The target is the head-tail joining protein: MTTQKPNNTNDRLTQRELIDKAFTYLNAFKRHRALAHIKRNERDYEKANYHEMRAYQTFDSLELSLRAIQRGQRDLDGGDE

The starting antibody Fv, numbered sequentially along each chain, is: VH: QVQLQESGPGLVAPSQSLSITCTVSGFSITGKVLNWVRQPPGKGLEWLGMIAGDRVKSYNSALKSRLSISKDNSKSQVFLKMNSLHTDDTARYYCARLQLFSNHYWGQGTTLTVSS VL: DIVLTQSPASLSASVGETVTITCRASGNVDNELAWYQQKQGKSPQLLVYYASSLADGVPSRFSGSGSGTQYSLKINSLQPDDFGSYYCQHTGSMPYTFGGGTKLEIK

The two are predicted to dock like this:
Amino acid sequence: MTTQKPNNTNDRLTQRELIDKAFTYLNAFKRHRALAHIKRNERDYEKANYHEMRAYQTFDSLELSLRAIQRGQRDLDGGDE
Amino acid sequence: QVQLQESGPGLVAPSQSLSITCTVSGFSITGKVLNWVRQPPGKGLEWLGMIAGDRVKSYNSALKSRLSISKDNSKSQVFLKMNSLHTDDTARYYCARLQLFSNHYWGQGTTLTVSS
Amino acid sequence: DIVLTQSPASLSASVGETVTITCRASGNVDNELAWYQQKQGKSPQLLVYYASSLADGVPSRFSGSGSGTQYSLKINSLQPDDFGSYYCQHTGSMPYTFGGGTKLEIK
Repeated sequence: MTTQKPNNTNDRLTQRELIDKAFTYLNAFKRHRALAHIKRNERDYEKANYHEMRAYQTFDSLELSLRAIQRGQRDLDGGDE
Repeated sequence: QVQLQESGPGLVAPSQSLSITCTVSGFSITGKVLNWVRQPPGKGLEWLGMIAGDRVKSYNSALKSRLSISKDNSKSQVFLKMNSLHTDDTARYYCARLQLFSNHYWGQGTTLTVSS
Repeated sequence: DIVLTQSPASLSASVGETVTITCRASGNVDNELAWYQQKQGKSPQLLVYYASSLADGVPSRFSGSGSGTQYSLKINSLQPDDFGSYYCQHTGSMPYTFGGGTKLEIK
């Protein structure tokens, strides 16, 4: 059984860099949701499904970025030695 | 910690059906994209398909007519079903969470042998 | 479907050498190309995403390059831990596909 820990970009990135990544993902999420809707209205279901999948994936990346920011704030509050 | 664990029948006769379960812990599979990938012994990786939501699925073009991917969010499980098995379907089957921009999570895989 | 053609299929090299593996796509994948390393008996591990971005924890002696239909993975100063199989994979359209793989063996 393979146990994998989540990618924790906070080990190498500043709070500012993590926040910038989060906004990049949020903007990509919004764009893909809009494109999925447009392509579905055009009945281009292949492209609609592609963009909907991308929306799911970019939201997932956004969530991971926010969790890394949250862990970094918790570490600062808890006092690293 | 994230863990993906595949379980399946191990040995199946040709023409029968395969059902493999991926059990996930460490994150909620609701709203996540999960992929299935296989690797025949000594050969390369082959993407089989993915599921993102109830209706968002995509499949390997050559295998599409034989594949079905589904999930049960409450059990944290993703399912791969494959019909009309051939000996060429002998492979290690992986479930994976493939991120676009960073970390990927792979199970250790489960071996399927299709033999008469 | 986009076919990814990797070359070479296998490669022998010594520790300290520099190697380059190529991946040619049958259509434009718009830099949505990843590289994986797979060691014997292990699951694949991401090295490079979006053609040239290193995954977290990957040493800087790995680098990816390319655009459109032509992509490369370069490994400088090979270490013993680098021997194994390498795969490219695209996400530029559905379905996703993998390259055929490159086995990197110690000379």

Every structure and binding outcome here is a computer prediction, not a measurement.

Problem: The first mutant changes heavy Tyr105 to Gln, light Glu32 to Ile, light Asp56 to Leu and light Met94 to Arg. Light Glu32 forms a salt bridge with target Arg54, light Met94 rests on target Tyr50 and Met53, and the other two make no lasting contact. What happens?

Solution: The mutant is a poorer predicted binder, so the start remains the working design. No reliable pose emerges. Removing an acid beside target Arg54 and charging a nonpolar contact are both plausible causes.

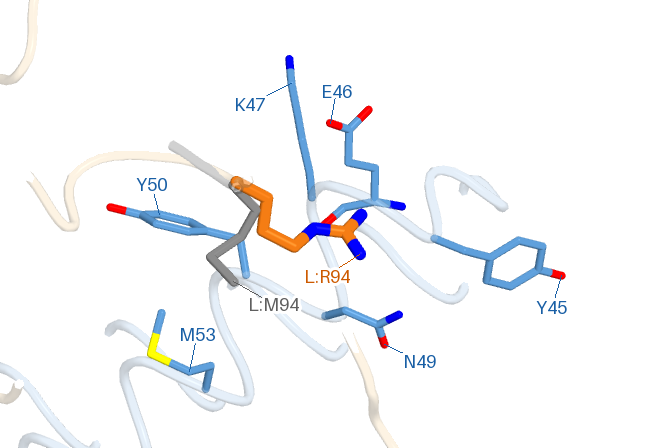
Light Met94 to Arg, overlaid on the earlier pose near target Tyr50 and Met53, with the old side chain gray, the new one orange and target residues blue. These views use one predicted model apiece and draw its polar contacts as dashes; some don't hold up in repeat predictions, and the text doesn't count them.

Problem: Light Gly92 only grazes target Tyr50 and Arg54. What comes of changing light Gly92 to Ser?

Solution: Predicted binding is about the same, and glycine stays. A backbone hydrogen bond forms with target Tyr50, but the pose shifts and heavy Leu100 leaves target Arg54, perhaps cancelling the gain.

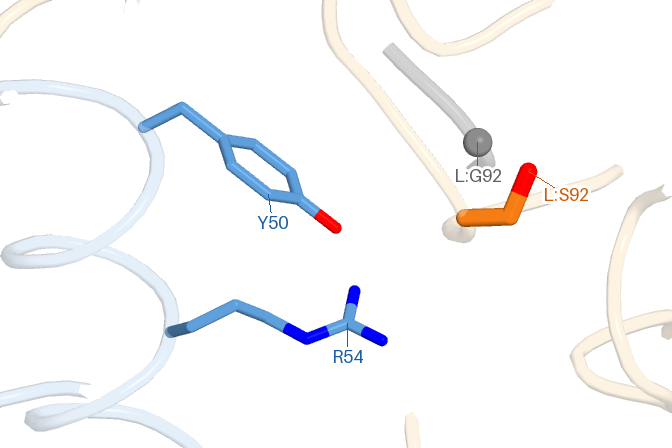
Light Gly92 to Ser, with target Tyr50 and Arg54.

Problem: Heavy Gly53, in CDR-H2, brushes target Tyr56. How does heavy Gly53 to Asp fare?

Solution: The modelled interaction gets much stronger, and this becomes the working design. The aspartate lies against target Tyr56 and hydrogen-bonds to it. As the pose adjusts, heavy Val56 also reaches that ring, and heavy Lys57 gains a backbone hydrogen bond with target Asn49. Tyrosine offers both a flat surface and a hydroxyl, and a side chain that engages it probably helps seat the whole loop.

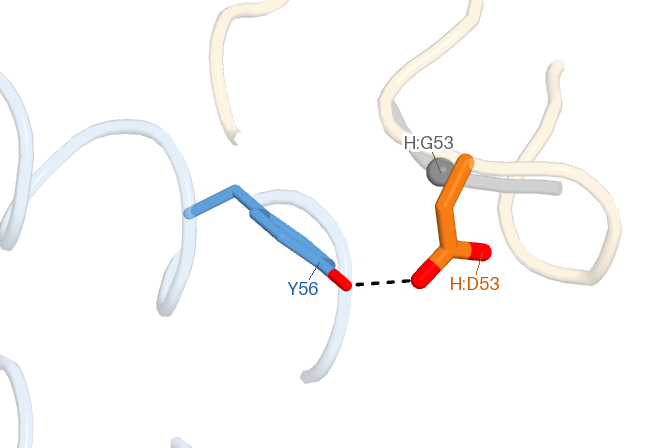
Heavy Gly53 to Asp, with target Tyr56.

Problem: Take heavy Ser58 to Met, light Ser53 to Asp, light Ser93 to Gly and light Pro95 to Ser. Heavy Ser58 skims target Met53, light Ser93 skims target Tyr50, and the others have no steady partner. Which way does the prediction go?

Solution: This is a better predicted binder, and all four edits carry forward. Heavy Met58 packs against target Tyr50 and Met53, and light Asp53 pairs with target Lys21, while light Gly93 and Ser95 add no contacts. In the shifted pose CDR-H3 gains packing, though light Met94 leaves target Met53. The added nonpolar cover and the salt bridge may both help, but neither is tested alone.

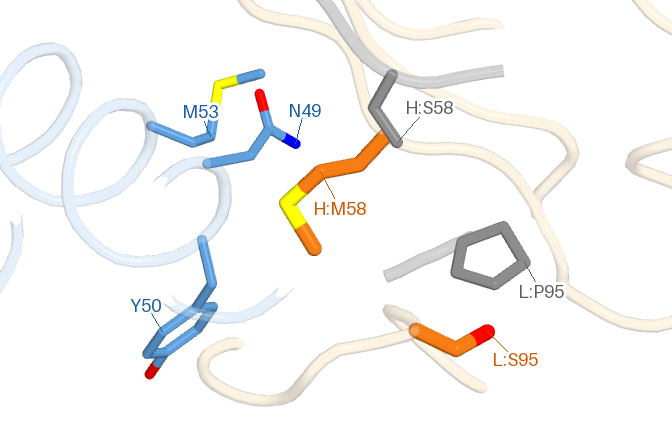
Heavy Ser58 to Met and light Pro95 to Ser, with target Asn49, Tyr50 and Met53.

Problem: Heavy Asp54 sits in CDR-H2 without a stable target contact. What does heavy Asp54 to Glu do?

Solution: It leaves predicted binding essentially unchanged and is not kept. The longer acid still finds no partner, which may explain why, although a shift lets light Tyr49 hydrogen-bond to target Lys21.

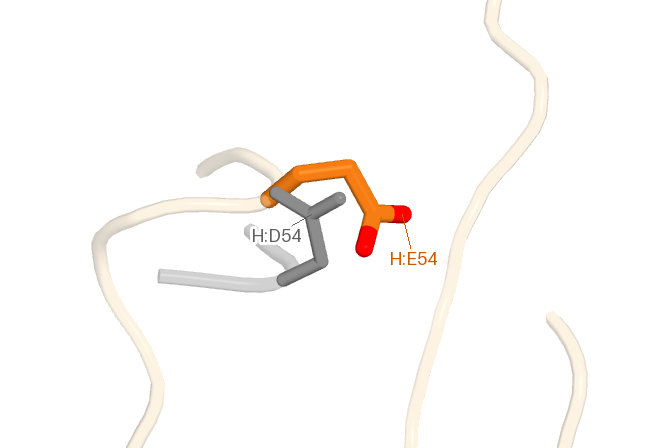
Heavy Asp54 to Glu, with no target residue close enough to draw.

Problem: Consider heavy Ala52 to Asp, Leu100 to Asn and Phe101 to Gln, with light Met94 to Asp. The alanine touches target Met53 and Tyr56; the leucine, target Tyr25, Gln57 and Thr58; the phenylalanine, target Lys21, Tyr25, Ser61, Leu64 and Ser65; the methionine, target Lys47 and Tyr50. What follows?

Solution: The set is predicted to impair binding severely and is dropped. The antibody cannot be placed with confidence. Making four packing side chains polar probably sacrifices much hydrophobic contact, though the blame cannot be divided.

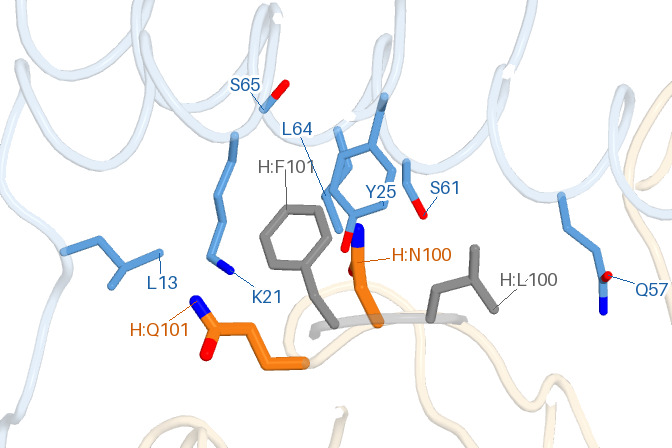
Heavy Phe101 to Gln and Leu100 to Asn, overlaid on the earlier pose near target Lys21, Tyr25 and Leu64.

Problem: The next mutant combines heavy Leu100 to Gly with light Glu32 to Gly, Tyr49 to Phe and Gly93 to Ser. The leucine meets target Tyr25, Gln57 and Thr58, and the glutamate pairs with target Arg54. Light Tyr49, in the framework, grazes target Lys21, and light Gly93 grazes target Tyr50. What is the result?

Solution: The modelled interaction gets weaker, so the working design stands. Heavy Gly100 trades side-chain packing for a backbone hydrogen bond with target Ser61, while light Phe49 and Ser93 remain marginal. Target Arg54 loses both its salt bridge and its bond with light Thr91, a likely part of the cost.

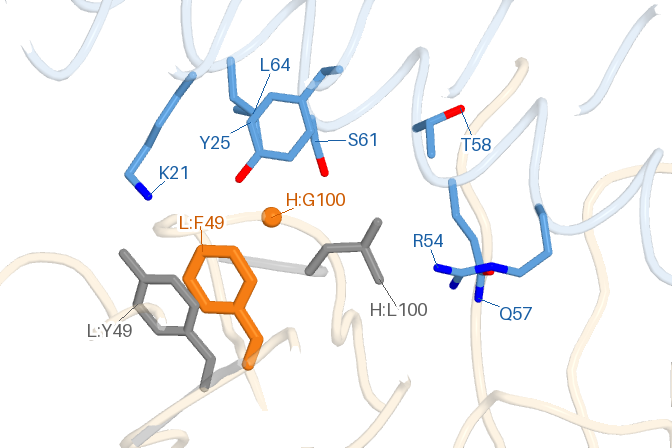
Heavy Leu100 to Gly and light Tyr49 to Phe, with target Lys21, Tyr25 and Ser61.

Problem: Light Thr91, in CDR-L3, makes a backbone hydrogen bond with target Arg54. What about light Thr91 to Ser?

Solution: The mutant is a comparable predicted binder and is set aside. The bond survives, presumably because it does not need threonine's methyl group. Elsewhere, heavy Leu100 gains target Ser61 and heavy Gln99 loses its bond to target Asp60.

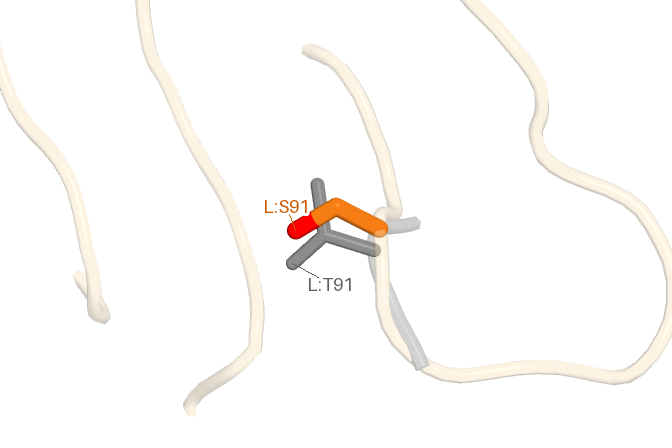
Light Thr91 to Ser, with no target residue in drawing range.

Problem: Suppose we change heavy Asp53 to Gly and Met58 to Ser, plus light Gly93 to Ser and Ser95 to Pro. The aspartate bonds to target Tyr56 and the methionine covers target Tyr50 and Met53. Light Gly93 brushes target Tyr50, and light Ser95 has no steady contact. How does this compare?

Solution: It is a far poorer predicted binder, and none of these reversions is kept. Heavy Gly53 hardly reaches target Tyr56, heavy Ser58 keeps only target Met53, and heavy Val56 and Lys57 lose target Tyr56 and Asn49 respectively. Given its earlier effect alone, heavy position 53 probably accounts for much of the decline.

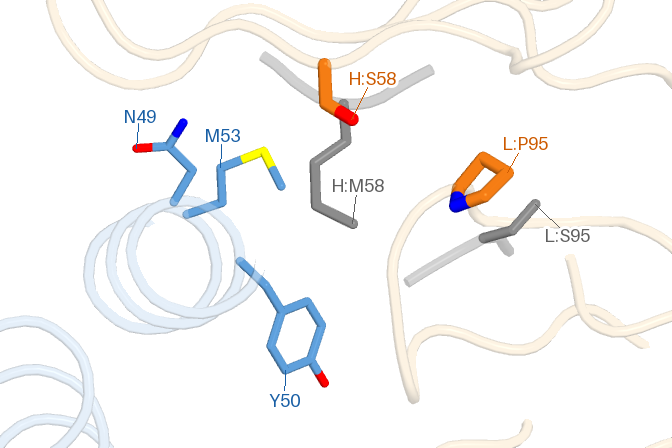
Heavy Met58 to Ser and light Ser95 to Pro, with target Asn49, Tyr50 and Met53.

Problem: Now come heavy Gly31 to Lys, Leu100 to Ile and Phe101 to Leu, with light Asp56 to Val. The glycine skims target Tyr56 and the aspartate skims target Asp11, while the two CDR-H3 residues cover a patch including target Tyr25, Gln57 and Leu64. What is the net effect?

Solution: The modelled interaction holds about level, and the working design is retained. Heavy Lys31 meets target Tyr56, light Val56 meets target Leu76, and the shifted heavy chain bonds to target Gly78 and Asp80. Heavy Leu101 keeps most of the old ring's contacts, but heavy Ile100 loosens and light Tyr96 loses its bond to target Arg54. Gains and losses may offset each other.

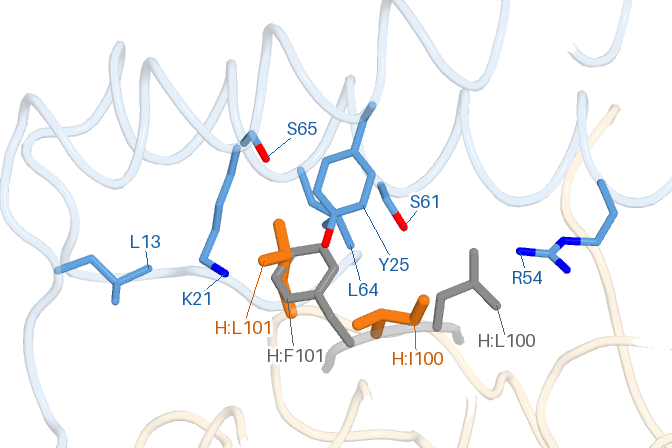
Heavy Phe101 to Leu and Leu100 to Ile, with target Lys21, Tyr25 and Leu64.

Problem: Heavy Val56, in CDR-H2, lies against target Glu52, Met53 and Tyr56. Where does heavy Val56 to Gly lead?

Solution: The edit is predicted to impair binding greatly, so valine stays. Glycine scarcely reaches target Met53, and heavy Lys57 loses its bond with target Asn49. The altered pose also brings like charges together: heavy Asp53 near target Glu52, and heavy Arg55 near target Arg40. Valine seems both to pack and to position the loop.

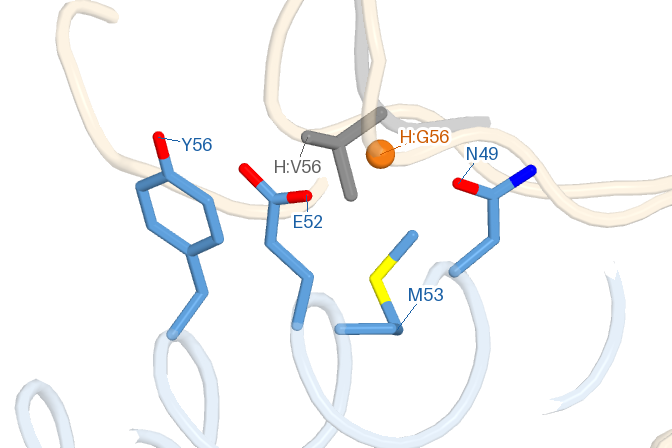
Heavy Val56 to Gly, with target Glu52, Met53 and Tyr56.

Problem: Next door, heavy Arg55 lightly touches target Asn49. What should we expect from heavy Arg55 to Ser?

Solution: Predicted binding hardly moves, and the edit is not adopted. Serine makes the same glancing contact, suggesting that arginine's length and charge contribute little here.

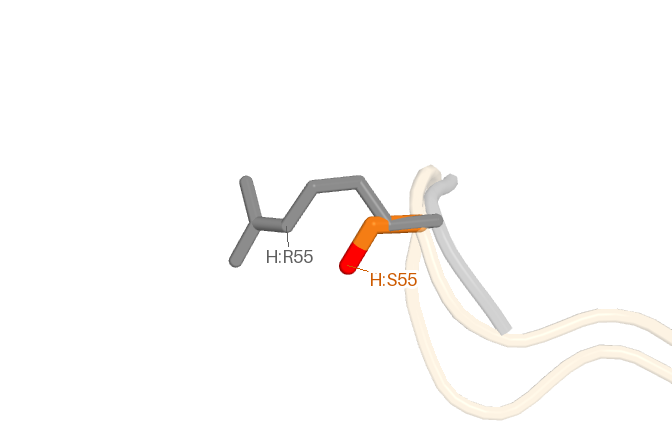
Heavy Arg55 to Ser, with no target residue near enough to show.

Problem: Heavy Arg55 still grazes target Asn49, and heavy Val56 sits on target Glu52, Met53 and Tyr56. What if we pair heavy Arg55 to His with heavy Val56 to Lys?

Solution: The result is a much poorer predicted binder and is discarded. Histidine has no steady contact. Lysine packs on target Glu52 and Tyr56 and even forms a salt bridge with the former, but it approaches positively charged target Arg40, and heavy Asp53 loses its packing on target Tyr56. Since heavy position 55 tolerates serine, lysine is the likelier cause, though it is not isolated.

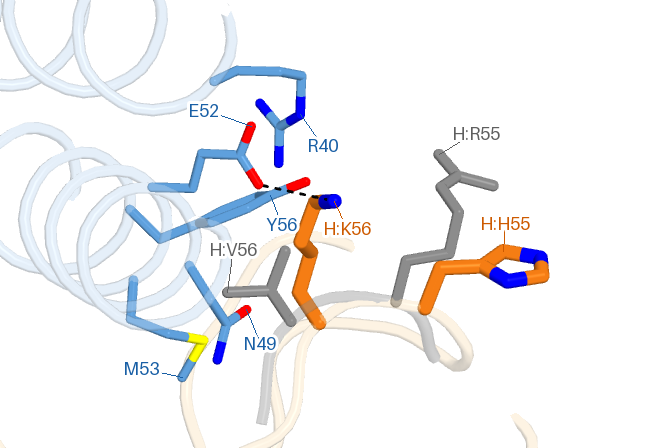
Heavy Val56 to Lys and Arg55 to His, with target Arg40, Glu52 and Tyr56.

Problem: Neither heavy Asn103 in CDR-H3 nor light Asn31 in CDR-L1 contacts the target steadily. What happens with heavy Asn103 to Leu and light Asn31 to Lys?

Solution: Together they are predicted to improve binding, and both join the working design. Neither new side chain has a steady target partner. Heavy Gln99 and Leu100 gain target Leu64, and heavy Leu98 packs on target Gln57, while heavy Val33 and Leu100 leave that glutamine and heavy Gln99 loses its bond to target Asp60. An effect on loop shape is possible, but the contacts do not explain the gain.

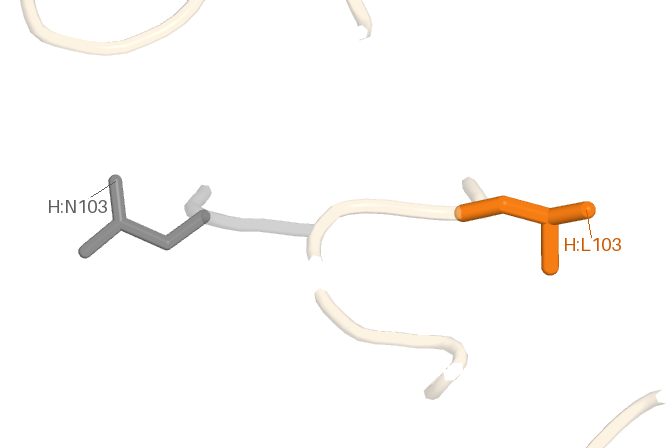
Heavy Asn103 to Leu, with the old binder overlaid on the new pose and no target residue close enough to draw.

Problem: Another mutant joins heavy Asp53 to Ser and Leu100 to Phe with light Thr91 to Ile and Gly92 to Leu. The aspartate packs on and bonds to target Tyr56, and the leucine touches target Leu64. The threonine has a backbone bond with target Arg54, which the glycine grazes. How does it do?

Solution: It is a similar predicted binder and is not carried forward. Heavy Ser53 keeps the packing without the hydrogen bond, and heavy Phe100 spans target Tyr25, Ser61 and Leu64. Light Ile91 retains the backbone bond, light Leu92 stays peripheral, and light Tyr96 loses its bond to target Arg54. Packing may suffice at heavy position 53, or the larger ring may compensate.

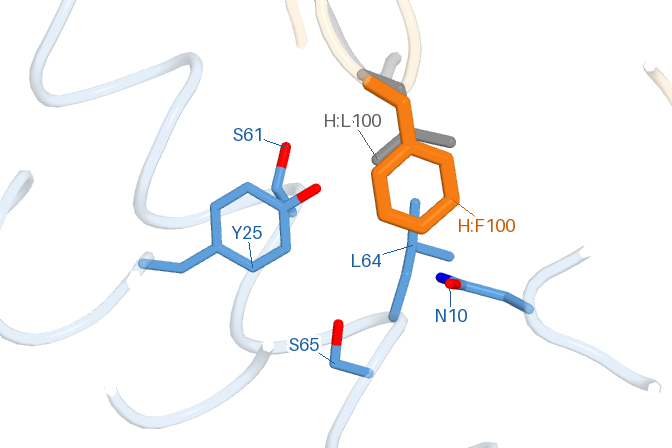
Heavy Leu100 to Phe, with target Tyr25, Ser61 and Leu64.

Problem: Heavy Lys32 lies along target Asp60 and forms a salt bridge with target Glu63, while heavy Met50 meets target Met53. What do heavy Lys32 to His and Met50 to Tyr bring?

Solution: The modelled interaction gets far weaker, and both edits are dropped. Histidine, shorter and mostly neutral, loses the salt bridge. Tyrosine still touches target Met53, but the pose moves and heavy Ala52 and Met58 come off that residue. Lost charge pairing, crowding by the ring, or both could be responsible.

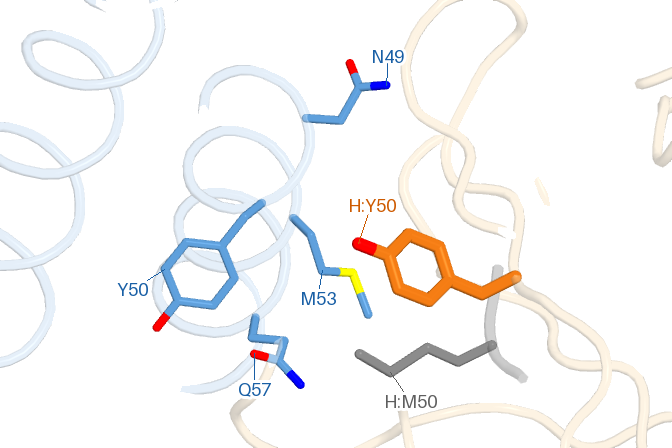
Heavy Met50 to Tyr, with target Tyr50, Met53 and Gln57.

Problem: Heavy Val33, in CDR-H1, rests against target Met53. What is the effect of heavy Val33 to Lys?

Solution: This mutant is a far poorer predicted binder, so valine remains. With no trustworthy pose to inspect, we can only infer that a long, charged side chain fits badly into this nonpolar contact.

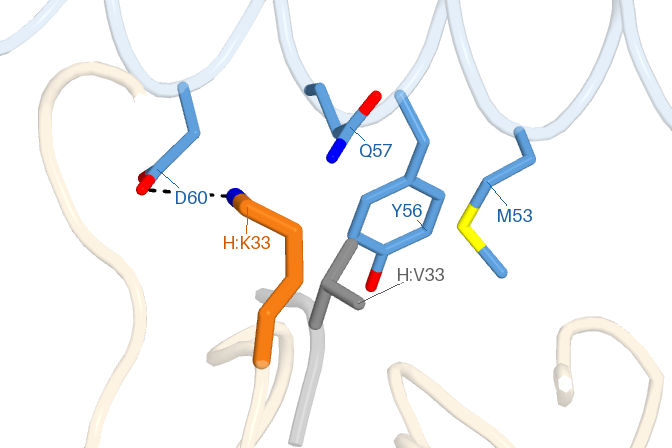
Heavy Val33 to Lys, with target Met53, Tyr56, Gln57 and Asp60.

The best design overall is a far better predicted binder than the start and has a confidently modelled interface. It carries heavy Asp53, Met58 and Leu103, with light Lys31, Asp53, Gly93 and Ser95.

Its sequence is: VH: QVQLQESGPGLVAPSQSLSITCTVSGFSITGKVLNWVRQPPGKGLEWLGMIADDRVKMYNSALKSRLSISKDNSKSQVFLKMNSLHTDDTARYYCARLQLFSLHYWGQGTTLTVSS VL: DIVLTQSPASLSASVGETVTITCRASGNVDKELAWYQQKQGKSPQLLVYYASDLADGVPSRFSGSGSGTQYSLKINSLQPDDFGSYYCQHTGGMSYTFGGGTKLEIK

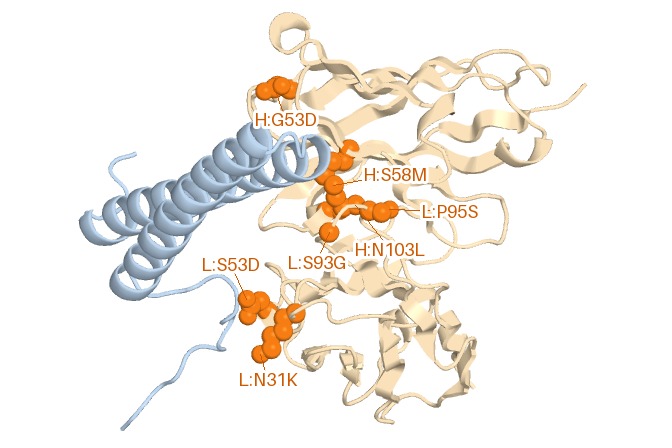
The final complex, with the target pale blue, the binder pale orange and side chains that differ from the start as orange spheres.

What, then, does this target want? The predictions favor close, mostly nonpolar packing around the helical face bearing target Met53 and Tyr56, supplied by heavy Val33, Met50, Ala52, Val56 and Met58. The clearest evidence comes from single edits, which favor valine at heavy positions 33 and 56, and aspartate over glycine at heavy position 53 to engage target Tyr56.

Around that patch, the favored designs match charges: heavy Lys32 with target Glu63, heavy Arg97 with target Asp60, and light Glu32 with target Arg54, which also bonds to light Thr91 and Tyr96. They keep hydrophobic side chains at heavy positions 100 and 101, where the exact shape appears flexible, and at light position 94 beside target Tyr50. These preferences are less certain because they rest on combined edits or on contacts alone. Heavy Leu103 and light Lys31 are favored as a pair, for no evident reason.

The predictions argue against lysine at heavy position 33, glycine or probably lysine at heavy position 56, making several packing residues polar at once, and edit sets that remove the salt bridges to target Arg54 or Glu63. An extra hydrogen bond or salt bridge does not guarantee better predicted binding, especially when existing packing is disturbed.